The target is a thioesterase domain-containing protein from Candidatus Giovannonibacteria.

Target sequence: MIEVIDMKKEKSFQDYFPGNGCAGCGPANKTAHGHRIKTRWGSKPALETICEWKPALHPACRAGRPGTLHGGCAISLMDCNSIWTAIAARYEFEGRPFGSKPIIYYVTAGLKEPCKFIRPLPLDADHLTILSKVMEMHEKSGTCVLYSEIVVKGIKYAETGVIAVRVKPDKKENWGWIHPTQKK

Starting minibinder sequence: SRYARILEEIAAKVEDPEIQAKVYKIARYVAGADNEKEQLFNLKAAENYLKRTDKPMRRELMALLRQ

Here is the predicted structure of the unmutated complex.
């Protein structure tokens, strides 16, 4: 019997970098504003990812409209899920184990069309599903165009294009992106 | 797809079980791709992987792709 390893039980991409303090994706951001998304490969690994995220665990993400997720939080979910998709896809593109040195860093350079809040995102949903996909990746620079959407029970609620650029951190910078088994 | 079949042929020739499993995995990604751009992305990932792990099989892959 072929064991189905469809990414449901594996570590998320963020779990490889436990010292990351980003508000959207950092496992180390334990503040009320830390979203702590967990990104994994989806149905089409290497290009598409999935994150299931429970609004009930993040009461700080409330909009002024009752029962509705704050739009900035929705953008943060799609932004960070897109960035970790770019990182993971670049590791796959280079044929390297995820998290191996030299560490691959990306930052968001922009959001692009389509970029829409289609339906108010419900705080009482059991979970939101963030789906991200690499649309383009420049072979040399690694610059990515991604598309991300938030889906609730199969219906699209929000979407955005994301432009992600690969960066090389200054030696003086500490992003906390050191894999525990590769520290030092 | 033709690319998936080529990768399966390469995987069948790979002796190292870990490398073989990875190439079969990438072949499944290619087979499930929505369009040729996605197929080529995964095909390039396989080439880069073999370049690091099994250079003779990378050469064989490139030879089959030229046909």
């Amino acid at each position: 019997m072929i064991e189905v390893i469809d990414m449901k039980k594996e570590k998320s991409f963020q779990d490889y970098f436990p010292g990351n303090g980003c508000a959207g994706c950092g496992p180390a951001n334990k503040t009320a504003h830390g979203h702590r998304i967990k990104t994994r490969w989806g149905s089409k690994p290497a290009l598409e990812t999935i994150c299931e995220w429970k609004p009930a665990l993040h009461p700080a993400c409330r909009a002024g409209r009752p029962g509705t997720l704050h739009g900035g939080c929705a953008i943060s979910l799609m932004d960070c899920n897109s960035i970790w998709t770019a990182i993971a896809a670049r590791y796959e593109f280079e044929g390297r184990p995820f998290g191996s040195k030299p560490i691959i860093y990306y930052v968001t350079a922009g959001l692009k069309e389509p970029c829409k809040f289609i339906r108010p995102l419900p705080l009482d949903a059991d979970h939101l599903t963030i789906l991200s996909k690499v649309m383009e990746m420049h072979e040399k620079s690694g610059t990515c165009v991604l598309y991300s959407e938030i889906v609730v029970k199969g219906i699209k609620y929000a979407e955005t294009g994301v432009i992600a650029v690969r960066v090389k951190p200054d030696k003086k910078e500490n992003w906390g992106w050191i894999h525990p088994t590769q520290k030092k | 797809s033709r690319y998936a079949r080529i990768l399966e042929e390469i995987a069948a020739k790979v002796e190292d079980p870990e490398i073989q499993a990875k190439v079969y995995k990438i072949a499944r990604y290619v087979a499930g791709a929505d369009n040729e751009k996605e197929q080529l992305f995964n095909l390039k990932a396989a080439e880069n992987y073999l370049k690091r792990t099994d250079k003779p099989m990378r050469r064989e892959l490139m030879a089959l792709l030229r046909q």

All structures and binding outcomes here are computational estimates, and none has been measured.

## Variant 1

What happens when the starting binder, the first parent sequence, takes E38D, K44A and Y49E in helix 3?

These edits are predicted to destabilize the complex greatly. In the parent sequence, E38 pairs with target K133, K44 pairs with target E139, and Y49 rests against target G95. The variant has no reliable placement, but shortening one charged side chain and removing another plausibly weakens both attachments.

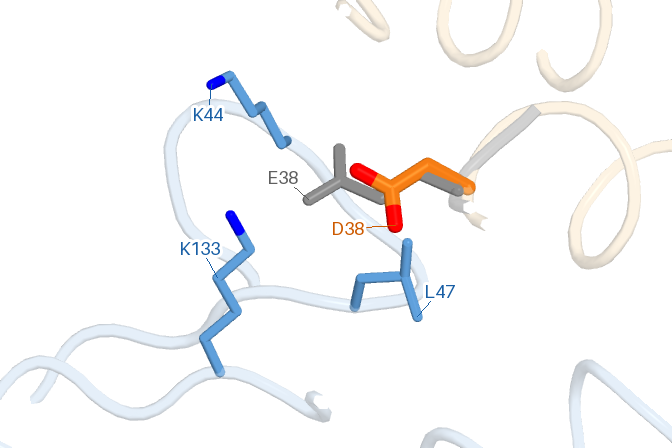
E38D is overlaid on the parent pose near target K44, L47 and K133, with the old side chain gray, the new one orange and target residues blue. Here and below, any dashes link polar atoms that lie close in one sampled model; the text counts only contacts that most of the models share.

## Variant 2

How does the binder fare with K25R, E38P and K44A?

It is predicted to bind much more weakly, and its position is uncertain. Binder K25 has no stable contact to lose, but the other edits remove the charges facing target K133 and E139. Proline may also distort helix 3.

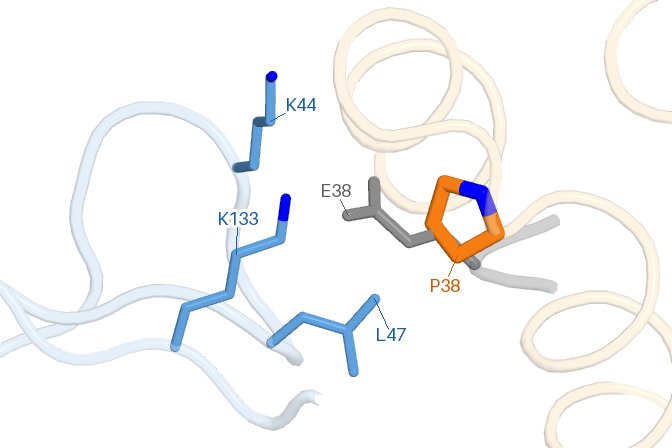
E38P is overlaid on the parent pose beside target K44, L47 and K133.

## Variant 3

What do D34E, K37M and Y49G do together?

They are expected to hurt considerably, leaving no dependable pose. Binder D34, in a loop, forms salt bridges with target K44 and K133, while K37 only grazes target M135 and E136. Glutamate keeps the loop's charge, so likelier causes are the lost lysine or the glycine, which removes a packing ring and can loosen a helix.

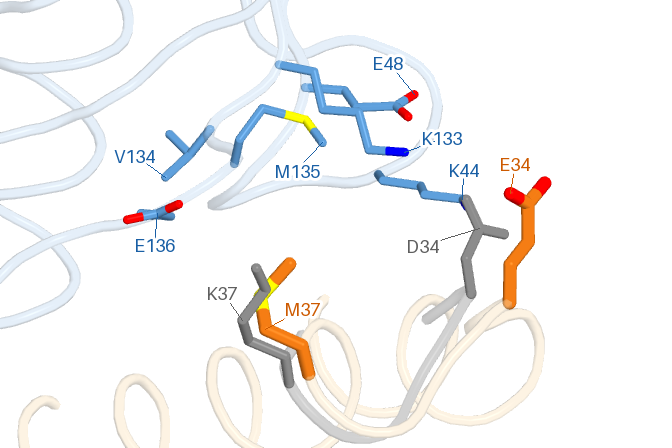
D34E and K37M appear with target K44, K133, M135 and E136.

## Variant 4

Where do K22E, E38I and A45H leave the design?

It is far inferior by the score and cannot be placed with confidence. K22E, in helix 2, reverses the charge that pairs with target E92, and E38I removes the partner of target K133. Binder A45 lies against target F93, where histidine may be too bulky.

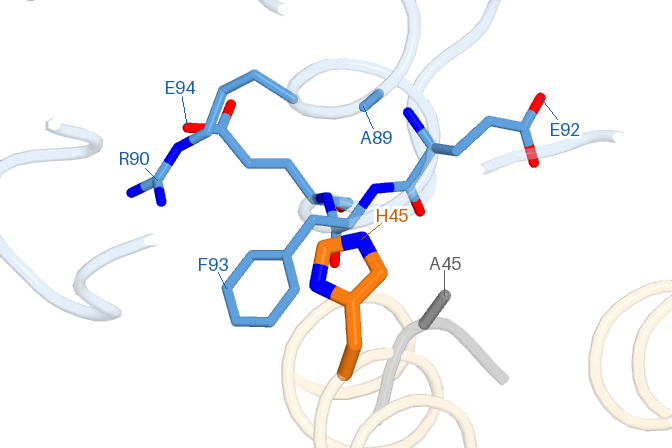
A45H is superimposed on the parent pose near target E92, F93 and E94.

## Variant 5

What if helix 3 receives E38K, F41L and N42V?

The combination is predicted to be very harmful. Binder F41 normally nestles among target L47, A89, F93 and M137, a hydrophobic patch that leucine may fill less well. E38K also puts a positive charge where an acid meets target K133. With the pose unresolved, both explanations are inferences.

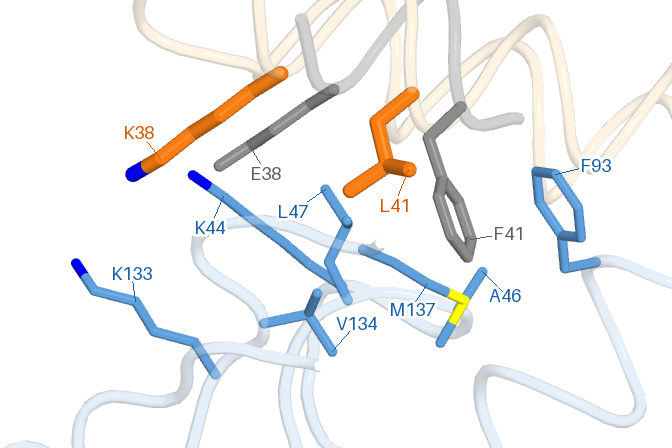
F41L and E38K are shown with target L47, F93, K133 and M137.

## Variant 6

How does the complex respond to K25F, D34I and A45M?

Much weaker binding is predicted, with no settled arrangement. Isoleucine cannot reproduce the salt bridges from binder D34 to target K44 and K133, and methionine may crowd target F93 where alanine fits.

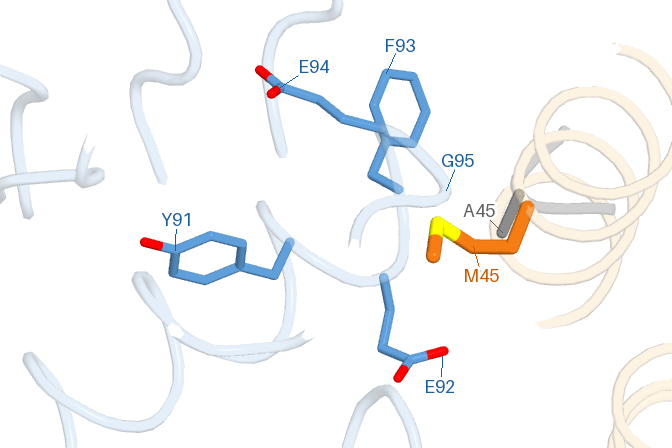
A45M is laid over the parent pose beside target E92, F93 and E94.

## Variant 7

What comes of F41H, N42S and R52Q?

They are predicted to destabilize the complex severely. The new contacts are uncertain, but histidine offers the hydrophobic patch a smaller, more polar ring. Glutamine may also lose the packing of binder R52 against target R96, whereas N42 has only a glancing contact to give up.

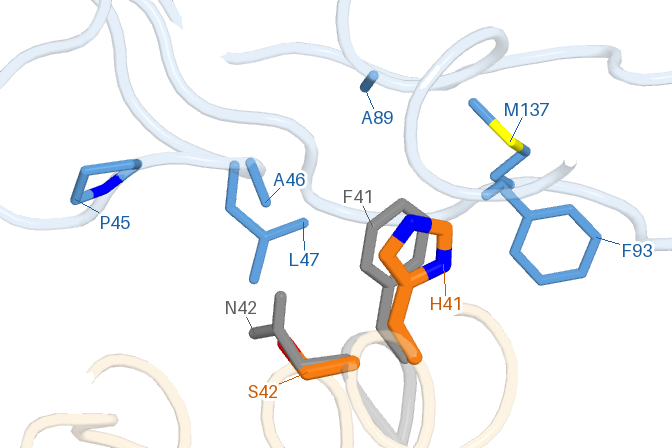
F41H and N42S are overlaid on the parent pose near target A46, L47, F93 and M137.

## Variant 8

How do F41L, N42Y and K44V compare with the parent sequence?

The variant is inferior by the score, though less drastically than the earlier ones. It loses the binder's F41 ring and the charge facing target E139. Tyrosine might compensate near target L47, but without a trustworthy pose the contacts cannot explain the smaller loss.

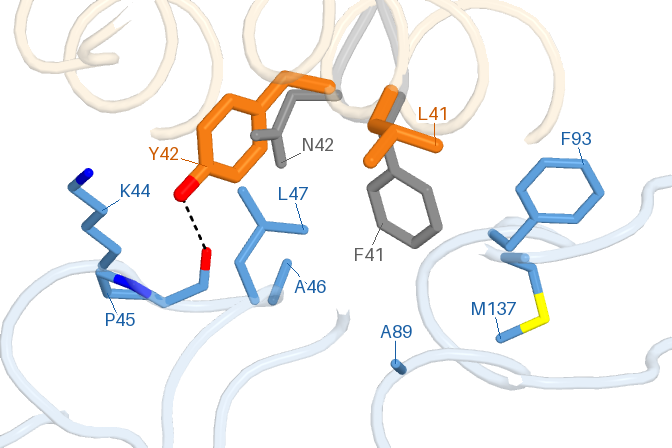
F41L and N42Y appear beside target A46, L47, F93 and M137.

## Variant 9

What is the effect of the methionine edits F41M, N48M and Y49M?

They are expected to hurt badly, and no clear pose emerges. Binder N48 hydrogen-bonds to the backbone of target F93, which methionine's side chain cannot do in the same way. Flexible chains may also be poor substitutes for the two flat aromatic rings.

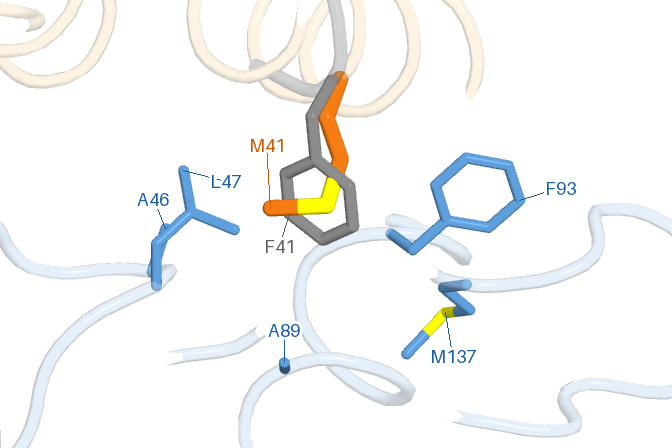
F41M is superimposed on the parent pose among target L47, A89, F93 and M137.

## Variant 10

What follows from E15K, N42H and M57Q?

This variant is predicted to bind more tightly and becomes the parent sequence, with all three edits carried forward. Where binder N42 only brushes target A46 and L47, H42 packs against L47, and R52 gains a hydrogen bond to the backbone of target E94. Binder positions 15, in a loop, and 57, in helix 4, make no lasting contact before or after. The histidine ring is therefore the likeliest contributor, although it is not tested alone.

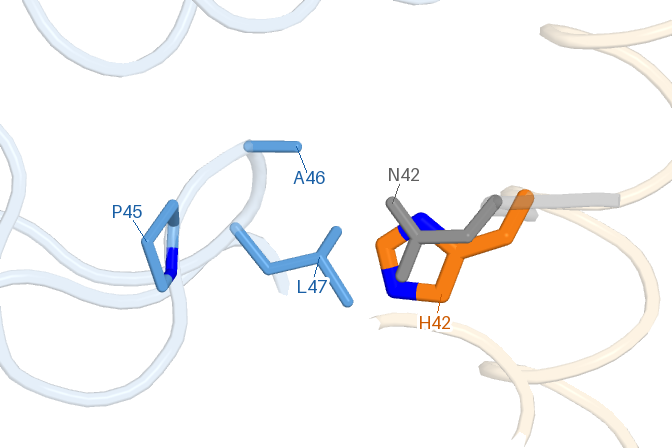
N42H is shown with target P45, A46 and L47.

## Variant 11

How does this new parent sequence take D34E, K37A and E38S?

The edits are predicted to be very harmful, with no reliable placement. In the parent sequence, E38 now bridges target K44 and K133 while lying against target L47. Serine lacks both its charge and its reach, which may account for much of the loss.

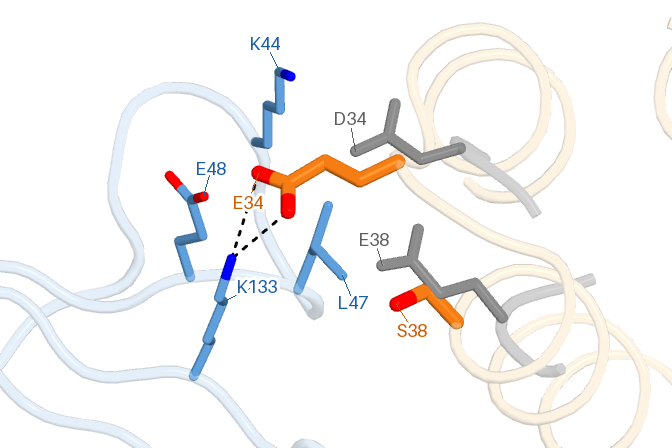
E38S and D34E appear with target K44, L47, E48 and K133.

## Variant 12

What about E38A, F41Y and N48Q?

The variant is far inferior by the score, and its pose is uncertain. Alanine removes the salt bridges of binder E38. The other edits are conservative, but tyrosine brings a hydroxyl to the hydrophobic patch, and glutamine's extra length may misalign the hydrogen bond to target F93.

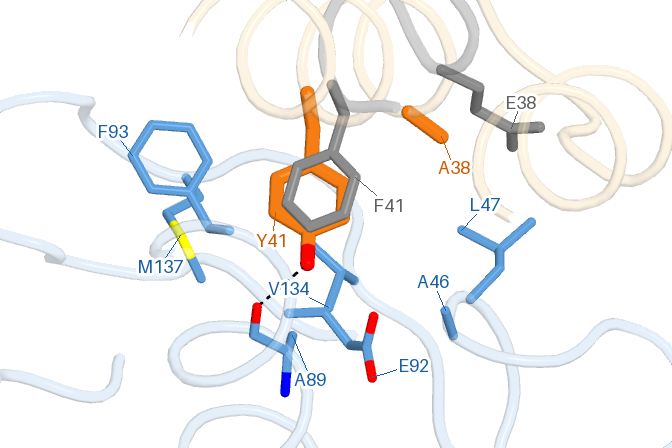
F41Y and E38A are drawn with target L47, A89, F93 and M137.

## Variant 13

What changes with A33Q, E38Q and F41W?

Binding is predicted to be much weaker, with no convincing pose. Glutamine keeps roughly the shape of binder E38 but lacks its charge, and tryptophan may overfill the space between target L47 and F93. Binder A33, in the loop, scarcely reaches target K44, so its role is unclear.

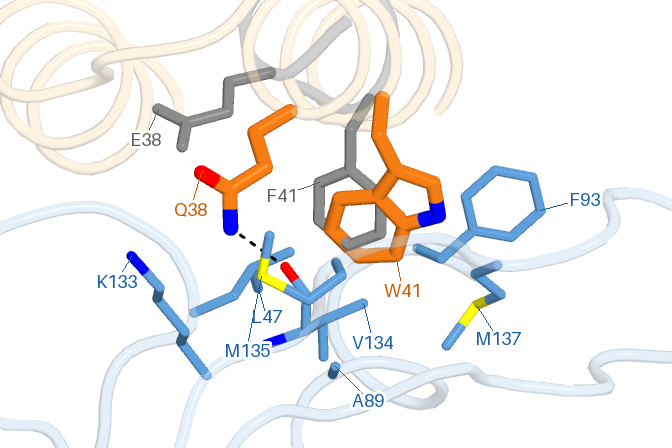
F41W and E38Q appear among target L47, F93, K133 and M137.

## Variant 14

How does helix 3 respond to K37G, K44F and A45L?

These edits are predicted to destabilize the complex greatly, leaving its geometry unresolved. Binder K44 and A45 both touch target F93, yet making them more hydrophobic brings no benefit in this combination. The lost salt bridge to target E139, crowding by leucine and glycine's flexibility could each contribute.

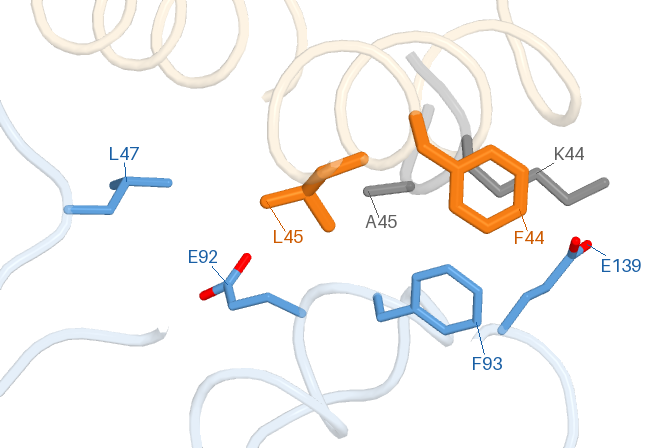
K44F and A45L are shown near target F93 and E139.

## Variant 15

What results from D34E, Q39E and L40R?

They are predicted to stabilize the complex greatly, and all three join the parent sequence. Before the edits, binder D34 pairs only with target K44 and sits near the like charge of target E48. The longer E34 packs against target K44 and bridges both it and target K133, without that close repulsion. Binder R52 loses its hydrogen bond to target E94 and bonds to the backbone of target G95.

Binder positions 39 and 40 make no consistent contact either way, so D34E is the most visible explanation, though it is not isolated. Its presence in variants 3 and 11 suggests that any benefit depends on the accompanying residues.

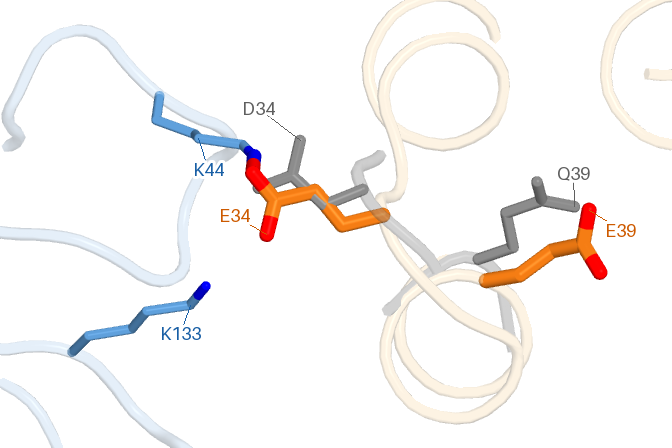
D34E and Q39E appear with target K44 and K133.

## Variant 16

How do K22S, F41H and R52H affect the binder?

They are expected to hurt substantially, so the parent sequence stays. Binder S22 loses the salt bridge to target E92, although K25 takes up that partner. H41 still touches target L47, F93 and M137 but no longer A89, and H52 gives up the contacts with target G95 and R96. The replacement salt bridge apparently cannot offset these losses.

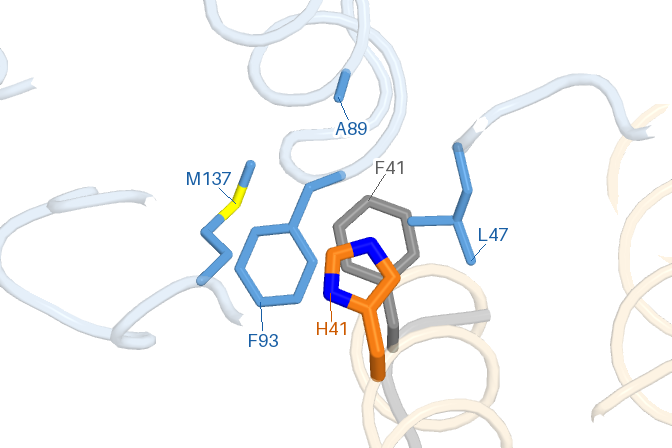
F41H is shown among target L47, A89, F93 and M137.

## The resulting design

The best design overall is variant 15, which carries E15K, D34E, Q39E, L40R, N42H and M57Q. It has a confidently modelled interface and is predicted to bind far more tightly than the starting binder.

Final sequence: SRYARILEEIAAKVKDPEIQAKVYKIARYVAGAENEKEERFHLKAAENYLKRTDKPQRRELMALLRQ

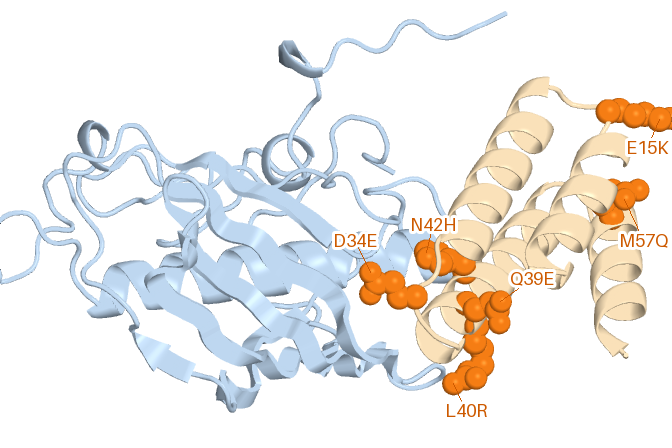
The whole final complex shows the target in pale blue and the binder in pale orange, with side chains that differ from the start as orange spheres.

## What does this target want from a binder?

The predictions favor a hydrophobic center ringed by matched charges. At the center, binder F41 meets target L47, A89, F93 and M137, with a small A45 against target F93 and the H42 ring against target L47. Around it, binder E34 and E38 supply acids for target K44 and K133, while binder K22, K37 and K44 pair with target E92, E136 and E139, respectively. Binder N48 and R52 hydrogen-bond to the target backbone, Y49 covers target G95, and the never-edited Y29 lies against target P45 and A46.

The predictions disfavor replacing binder E38 or F41, removing the charge of K44, enlarging A45, or putting glycine or proline in helix 3. Every variant that does so is inferior by the score, although the edits always come in groups, so the share of each remains an inference.